Reshaping a nanobody against a YdhG-like protein

The starting design is a nanobody that lies against a YdhG-like domain-containing protein from Asanoa, touching it with all three CDR loops and a stretch of framework. Every structure and binding effect described here comes from computation, and none has been measured.

Target sequence: MRPVDTAVEPFLAAVADERRRADARALSALMAEVSGEPPALWAAGIVGFGTYHYRYESGREGDAPLVGFAPRKTQLVVYLVGGYEERYPQTLARLGPHKTGKGCLYLKRLADVDEGALRELIDRTVRVHRG

Starting nanobody: QVQLVESGGGLVQAGGSLRLSCTASGRTSDISFSAWFRQAPGKEREFLATVDDQGGDEYYMDSVKGRFTISRDKGKNTVYLQMDSLKPEDTAVYYCTAVGDGHGFIAYWGQGTQVTVSS

Numbering runs sequentially along each chain, with no antibody scheme. The nanobody's framework covers the target's Val4, Phe11 and Ala43, while CDR1 sits against target Ala44 and Arg72. CDR2 hydrogen bonds to the target backbone at Phe11, Val15, Ala44 and Lys73, and CDR3 spreads across target Ile46, Tyr56, Arg60 and Tyr79. Each variant changes the nanobody and is compared with the parent sequence, meaning the best design so far.

Grafting Ser32Lys + Phe33Gln onto the starting design improves its predicted grip. In CDR1, Phe33 rests on the target's Arg72, and Gln33 keeps that contact while adding target Ala44. Position 32 makes no lasting contact as either serine or lysine. A flexible polar side chain may suit the arginine's surroundings, though the two effects can't be separated. Both substitutions carry forward.

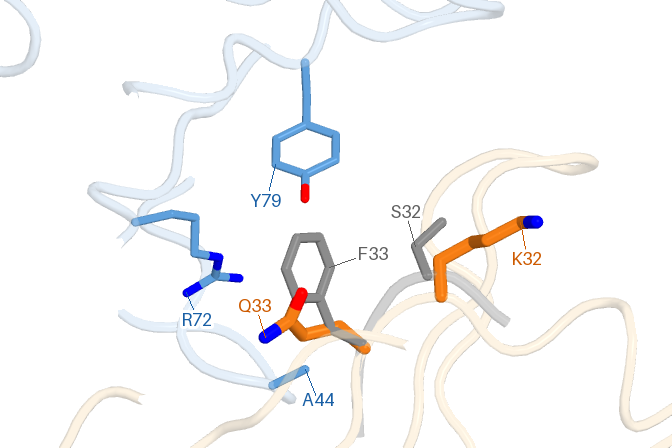
Ser32Lys + Phe33Gln near target Ala44, Arg72 and Tyr79, with old side chains gray, new ones orange and target residues blue. Each close-up shows one of several predicted models, with close polar atoms joined by dashes; only those that persist from model to model count as bonds in the text.

With Thr97Val + Phe105Trp + Ile106Val, all in CDR3, computed binding holds about steady. Trp105 covers the same hydrophobic patch as phenylalanine and extends to the target's Met1 and Val81. The shorter Val106 keeps target Tyr54 but gives up Tyr56 and Arg60, and position 97 only grazes the target either way. Gains and losses may cancel, and the parent sequence stays.

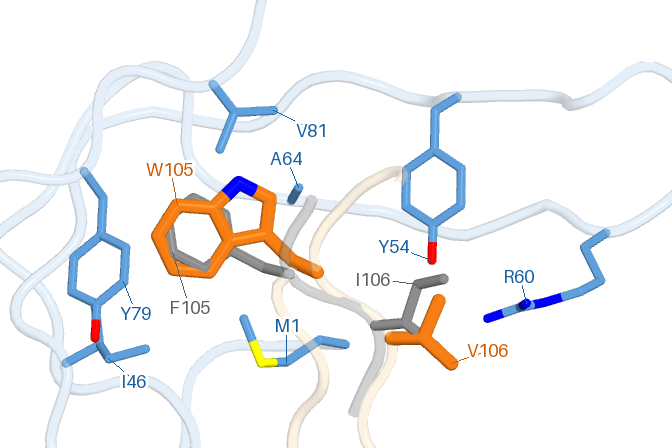
Phe105Trp + Ile106Val with target Ile46, Tyr54, Arg60, Tyr79 and Val81.

Applied to the parent sequence, Phe105Met + Ile106Val is predicted to be roughly neutral. Met105 still meets the target's Ile46, Pro65 and Tyr79, trading Ala64 for Met1, while Val106 loses target Arg60. This patch seems to accept a flexible hydrophobic side chain in place of a ring. Neither substitution is kept.

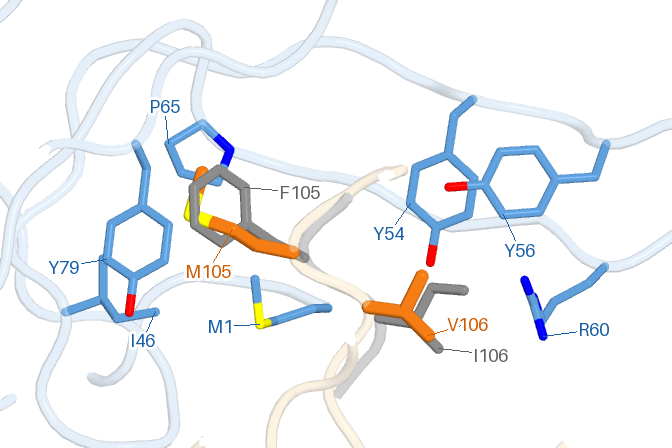
Phe105Met + Ile106Val with target Ile46, Tyr54, Tyr56, Pro65 and Tyr79.

In the Thr50Val + Tyr59Glu + Phe105Asp variant, modelled recognition of the target is poorer. No reliable bound arrangement emerges, so the new contacts are unknown. In the parent sequence, Thr50 and Tyr59 of CDR2 hydrogen bond to the target backbone, and Phe105 covers hydrophobic surface. Valine lacks a hydroxyl and the acids put charge on nonpolar patches, so any of the three could be responsible. All are dropped.

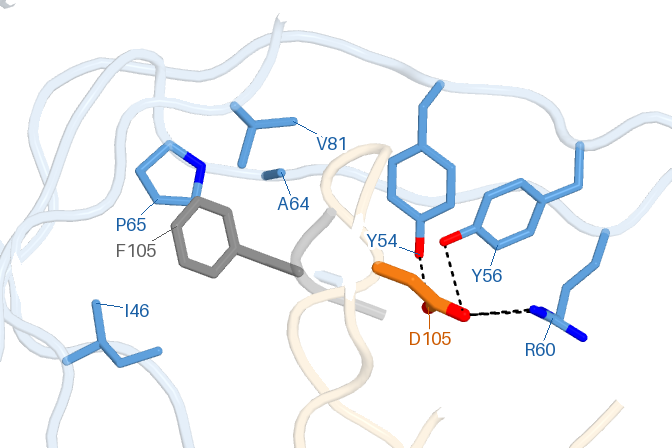
Phe105Asp with target Ile46, Ala64, Pro65 and Val81.

My read on Gly102Ser + Ala107Leu is a probable gain in predicted affinity. In CDR3, Ala107 reaches only the target's Met1, whereas leucine also settles against Trp42 and Ala43. Position 102 just brushes target Lys102 before and after. The extra hydrophobic packing is the likelier explanation, although leucine isn't tested alone. Both join the parent sequence.

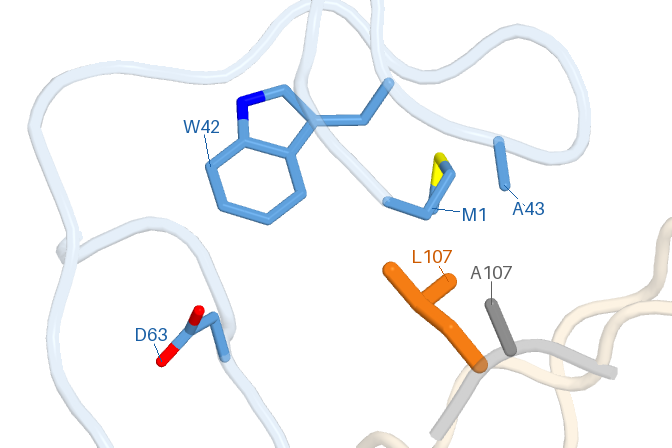
Ala107Leu with target Met1, Trp42, Ala43 and Asp63.

Adding Asp101Thr tightens the nanobody's predicted hold. The CDR3 aspartate hardly meets the target, but threonine packs against target Tyr79, Val81 and Cys104 and hydrogen bonds to the backbone of Lys102. This substitution comes alone, so it earns the credit and is kept. Threonine probably fits because it offers both a methyl group and a hydroxyl, without bringing charge to a largely nonpolar spot.

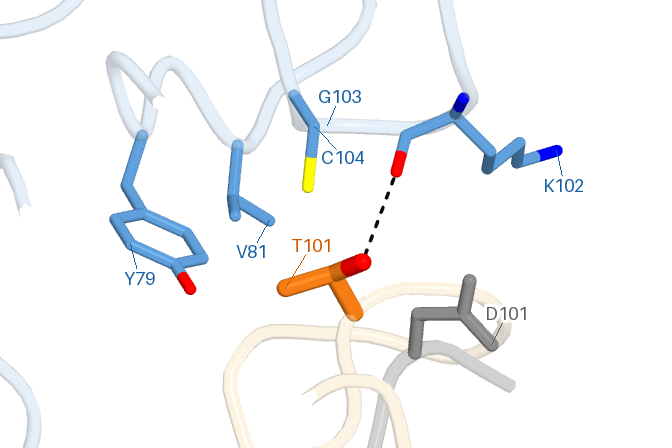
Asp101Thr with target Tyr79, Val81, Lys102 and Cys104.

For Gln33Lys + Tyr59Leu + Tyr108Ser, computed binding deteriorates sharply. Leu59 still lies on the target's Phe11, Ala14 and Val15, but cannot make tyrosine's hydrogen bonds to the backbone there. At the end of CDR3, Ser108 loses the contact with target Arg60. Lys33 packs against target Ala44 and Ala70, but brings positive charge near Arg72. The blame can't be divided, and the variant is set aside.

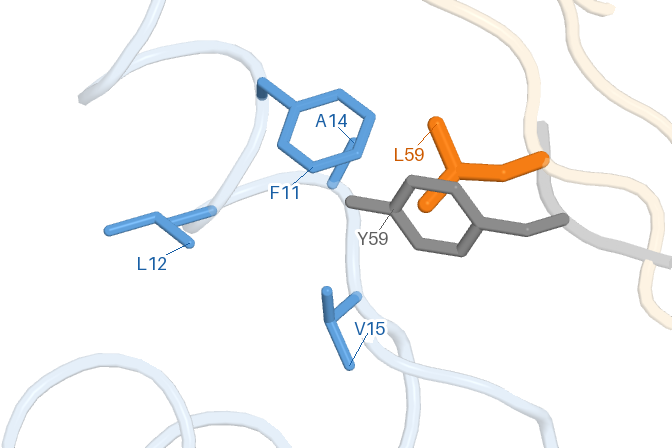
Tyr59Leu with target Phe11, Leu12, Ala14 and Val15.

On its own, Gln33Val makes little predicted difference. Both side chains only skim the target's Ala44, Arg72 and Tyr79, and contacts elsewhere shuffle in both directions. Position 33 seems to contribute little in this parent sequence, which keeps its glutamine.

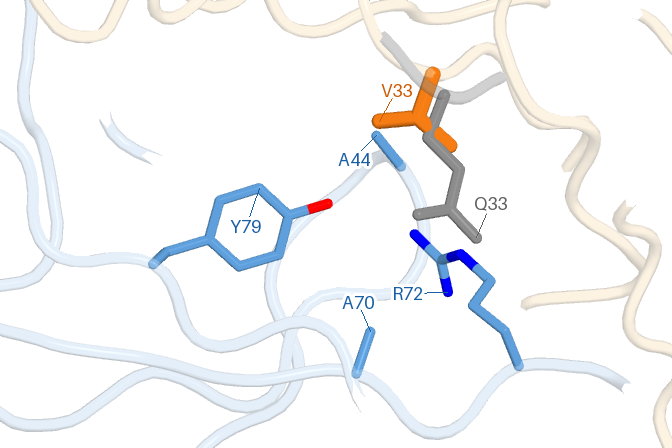
Gln33Val with target Ala44, Ala70, Arg72 and Tyr79.

With Tyr59Met + Val99Phe + Tyr108Asp, predicted recognition is far poorer. Met59 preserves the packing around the target's Phe11 but loses the backbone hydrogen bonds. Phe99 in CDR3 adds target Tyr79, and Asp108 swaps packing on target Arg60 for a salt bridge. Those attractive new contacts don't rescue the variant, which is dropped. Replacing both nanobody tyrosines has again accompanied a large loss, suggesting that at least one matters.

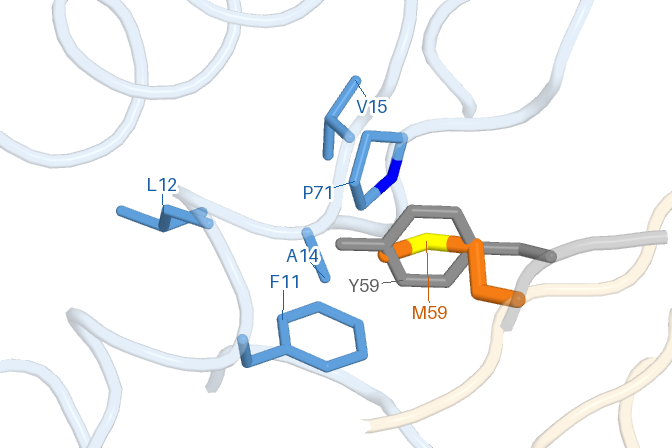
Tyr59Met with target Phe11, Ala14, Val15 and Pro71.

Thr101Tyr looks like a loss in computed affinity. The ring meets the target's Val81, Lys102 and Gly103, but gives up Tyr79, Cys104 and the backbone hydrogen bond. Nearby, the nanobody's Phe105 comes away from target Ile46, and its Leu107 from target Ala43. Tyrosine is probably too bulky here and unsettles the loop, so threonine stays.

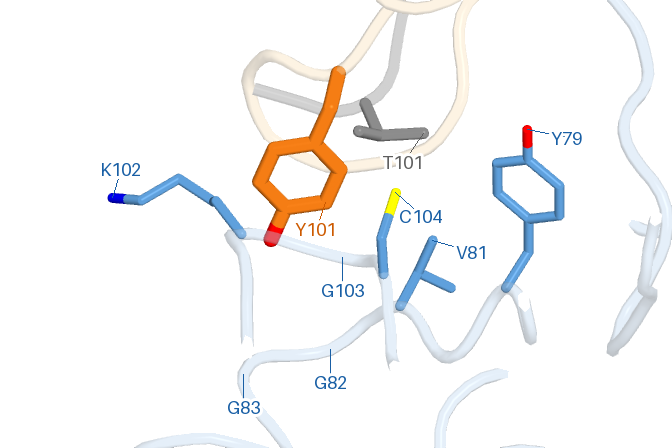
Thr101Tyr with target Tyr79, Val81, Lys102, Gly103 and Cys104.

Putting Asp57Glu + Tyr59Thr into CDR2 leaves the predicted grip about the same. Thr59 loses tyrosine's packing and hydrogen bonds, and merely grazes the target's Pro71. Glu57 gives up aspartate's salt bridge to target Arg72, but reaches farther, adding hydrogen bonds to the backbone and side chain of Thr74. One change may be paying for the other, and Tyr59 is evidently not indispensable in every setting. The parent sequence is unchanged.

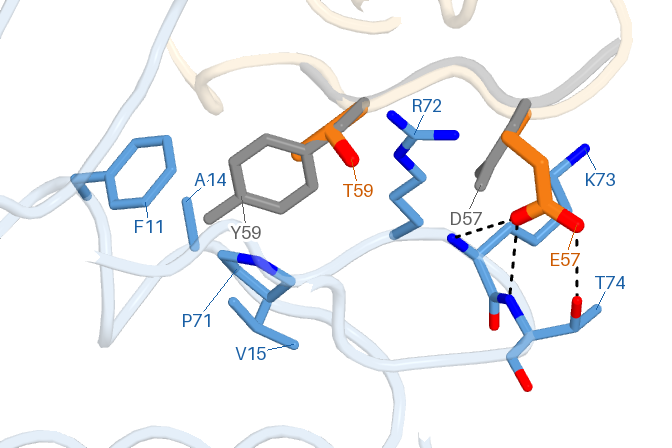
Asp57Glu + Tyr59Thr with target Phe11, Val15, Pro71, Arg72, Lys73 and Thr74.

For Asp57Glu + Glu58Thr + His103Tyr, modelled binding improves. Glu57 again hydrogen bonds to the target's Lys73 and Thr74, and also rests on Gln75. Thr58 forms a backbone-to-backbone hydrogen bond with target Lys73, which Glu58 only brushed. Position 103 in CDR3 remains at the fringe of target Tyr56. The gain plausibly comes from CDR2 gripping this target loop while Tyr59 stays in place, though no substitution is isolated. All three carry forward.

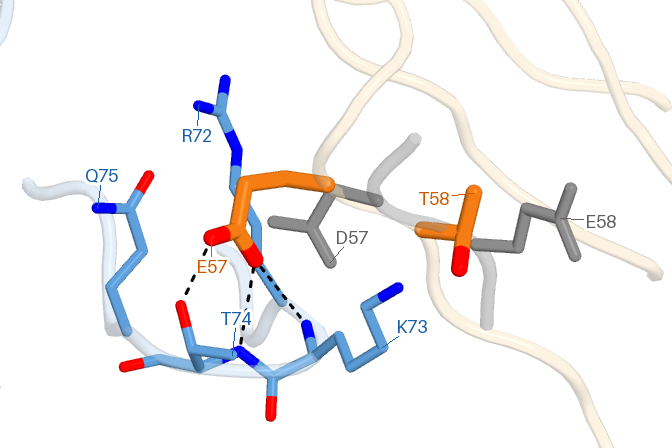
Asp57Glu + Glu58Thr with target Arg72, Lys73, Thr74 and Gln75.

Applied to this new parent sequence, Gln33Val + Gly104Arg strongly disfavors predicted binding. Gln33 now hydrogen bonds to the target's Ala44 and Arg72, which valine cannot do, and the nanobody's Lys32 and Asp52 also lose their bonds to that arginine. Arg104 makes only glancing contacts. Since Val33 was tolerated earlier, lost glycine flexibility in CDR3 is a reasonable suspect, but the contacts don't settle it. The pair is dropped.

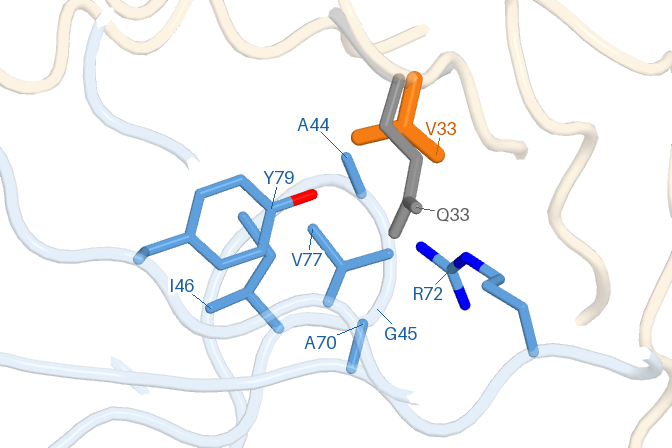
Gln33Val with target Ala44, Ile46, Arg72 and Tyr79.

In the Gln33Val + Val99Ala + Ile106Glu variant, computed recognition is essentially intact. Val33 again forfeits glutamine's hydrogen bonds, and Ala99 pulls back from the target's Ala44, Ile46 and Tyr79. Glu106 keeps target Tyr54 and forms a salt bridge with Arg60, perhaps offsetting those losses. Nothing is kept, but tolerance of Val33 here adds to the suspicion on Arg104 in the previous variant.

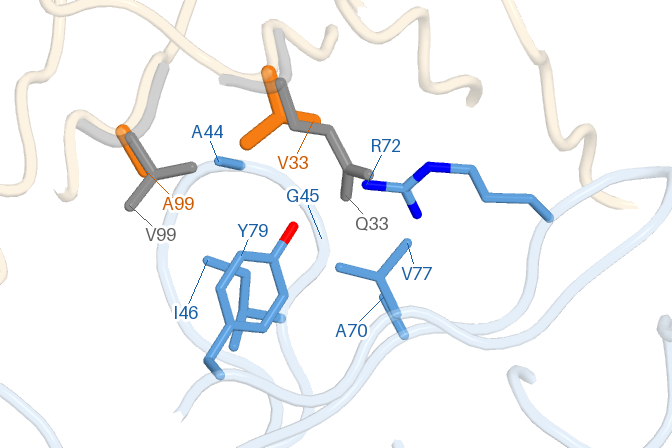
Gln33Val + Val99Ala with target Ala44, Ile46, Arg72 and Tyr79.

I read Thr101Ile + Ile106Glu as probably no real change in predicted affinity. Ile101 keeps the packing on the target's Tyr79 and Val81 but loses the hydrogen bond to Lys102. Glu106 hydrogen bonds to target Tyr56 and pairs with Arg60. Unless the glutamate masks a cost, a compact branched shape may matter more at position 101 than the hydroxyl does. The parent sequence stands.

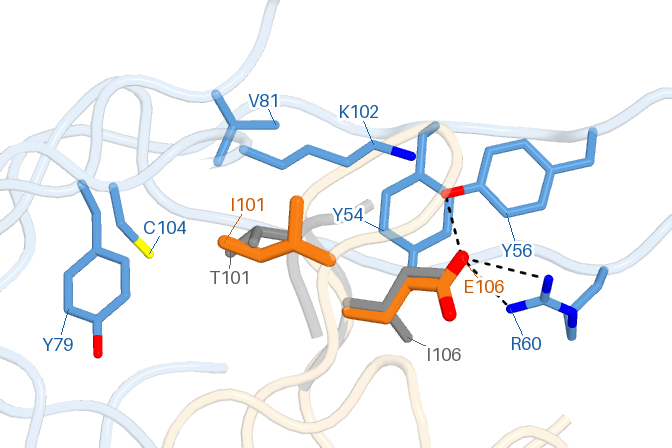
Thr101Ile + Ile106Glu with target Tyr54, Tyr56, Arg60, Tyr79, Val81 and Lys102.

Grafting on Gly55Leu + Ile106Glu loosens the modelled grip. Leu55 in CDR2 only skims the target's Thr74 and Gln75, and the nanobody's Thr58 loses its backbone bond to target Lys73. Glu106 touches target Tyr56 and Arg60, this time without a salt bridge. Because Glu106 appeared in two neutral variants, leucine distorting the CDR2 turn is the likelier cause. Neither is kept.

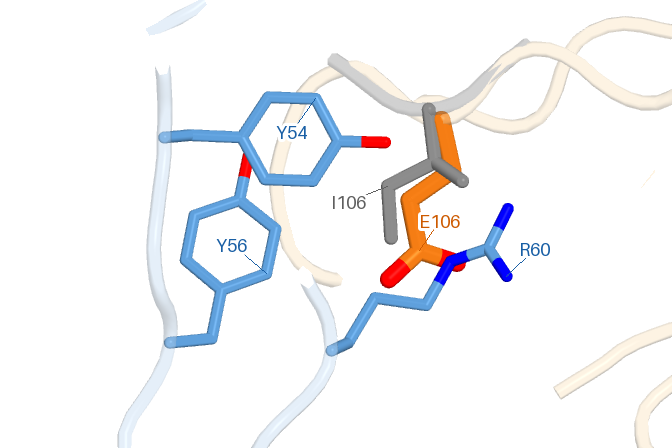
Ile106Glu with target Tyr54, Tyr56 and Arg60.

With Ala35Gly + Thr50Ser + Leu107Val, predicted binding falls steeply. Each substitution trims a side chain. Gly35 in CDR1 loses its packing on the target's Ala44, Ser50 makes an already light contact lighter, and Val107 no longer sits firmly on target Trp42 and Ala43. Together they probably leave gaps over this stretch of the target, and the variant is discarded.

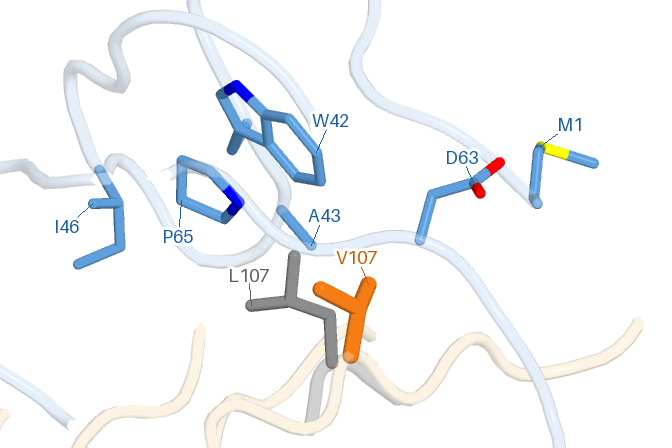
Leu107Val with target Met1, Trp42, Ala43 and Ile46.

The best design overall combines Ser32Lys + Phe33Gln + Asp57Glu + Glu58Thr + Asp101Thr + Gly102Ser + His103Tyr + Ala107Leu. It is predicted to bind far better than the start, with a confidently modelled interface.

Final nanobody: QVQLVESGGGLVQAGGSLRLSCTASGRTSDIKQSAWFRQAPGKEREFLATVDDQGGETYYMDSVKGRFTISRDKGKNTVYLQMDSLKPEDTAVYYCTAVGTSYGFILYWGQGTQVTVSS

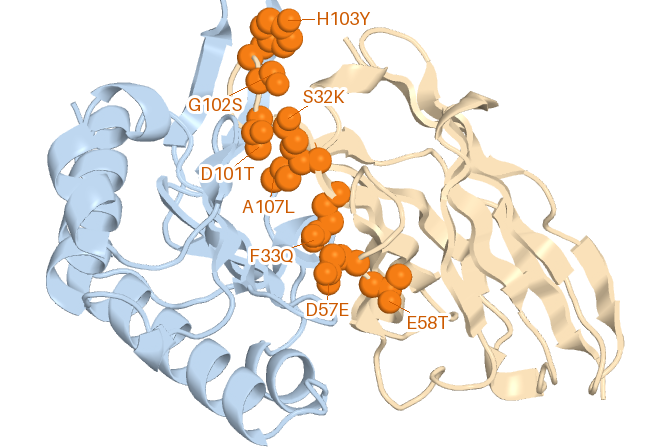
The whole final complex, with the target pale blue, the nanobody pale orange and side chains that differ from the start as orange spheres.

The predictions favor a binder that covers the target's hydrophobic surface closely. Leu107 and Ala35 fill the space over target Trp42, Ala43 and Ala44, flanked by the framework's Phe37 and Phe47. Position 105 suits a large nonpolar side chain against target Ile46, Pro65 and Tyr79, with phenylalanine, tryptophan and methionine all appearing workable. The clearest single lesson is at position 101, where compact threonine beats both aspartate and tyrosine beside target Tyr79 and Val81.

Around that surface, the predictions favor hydrogen bonds to the target backbone, from Glu57 and Thr58 at target Lys73 and Thr74, and from Tyr59 at target Phe11 and Val15. The nanobody's positions 33 and 106 are more forgiving, and salt bridges to target Arg60 come with no evident net gain. The things to avoid, all inferred from combined substitutions, are replacing the nanobody's Tyr59 and Tyr108 together, putting acids on the hydrophobic patches, swapping Gly55 or Gly104 for bulky residues, and shrinking positions 35, 50 and 107 at once.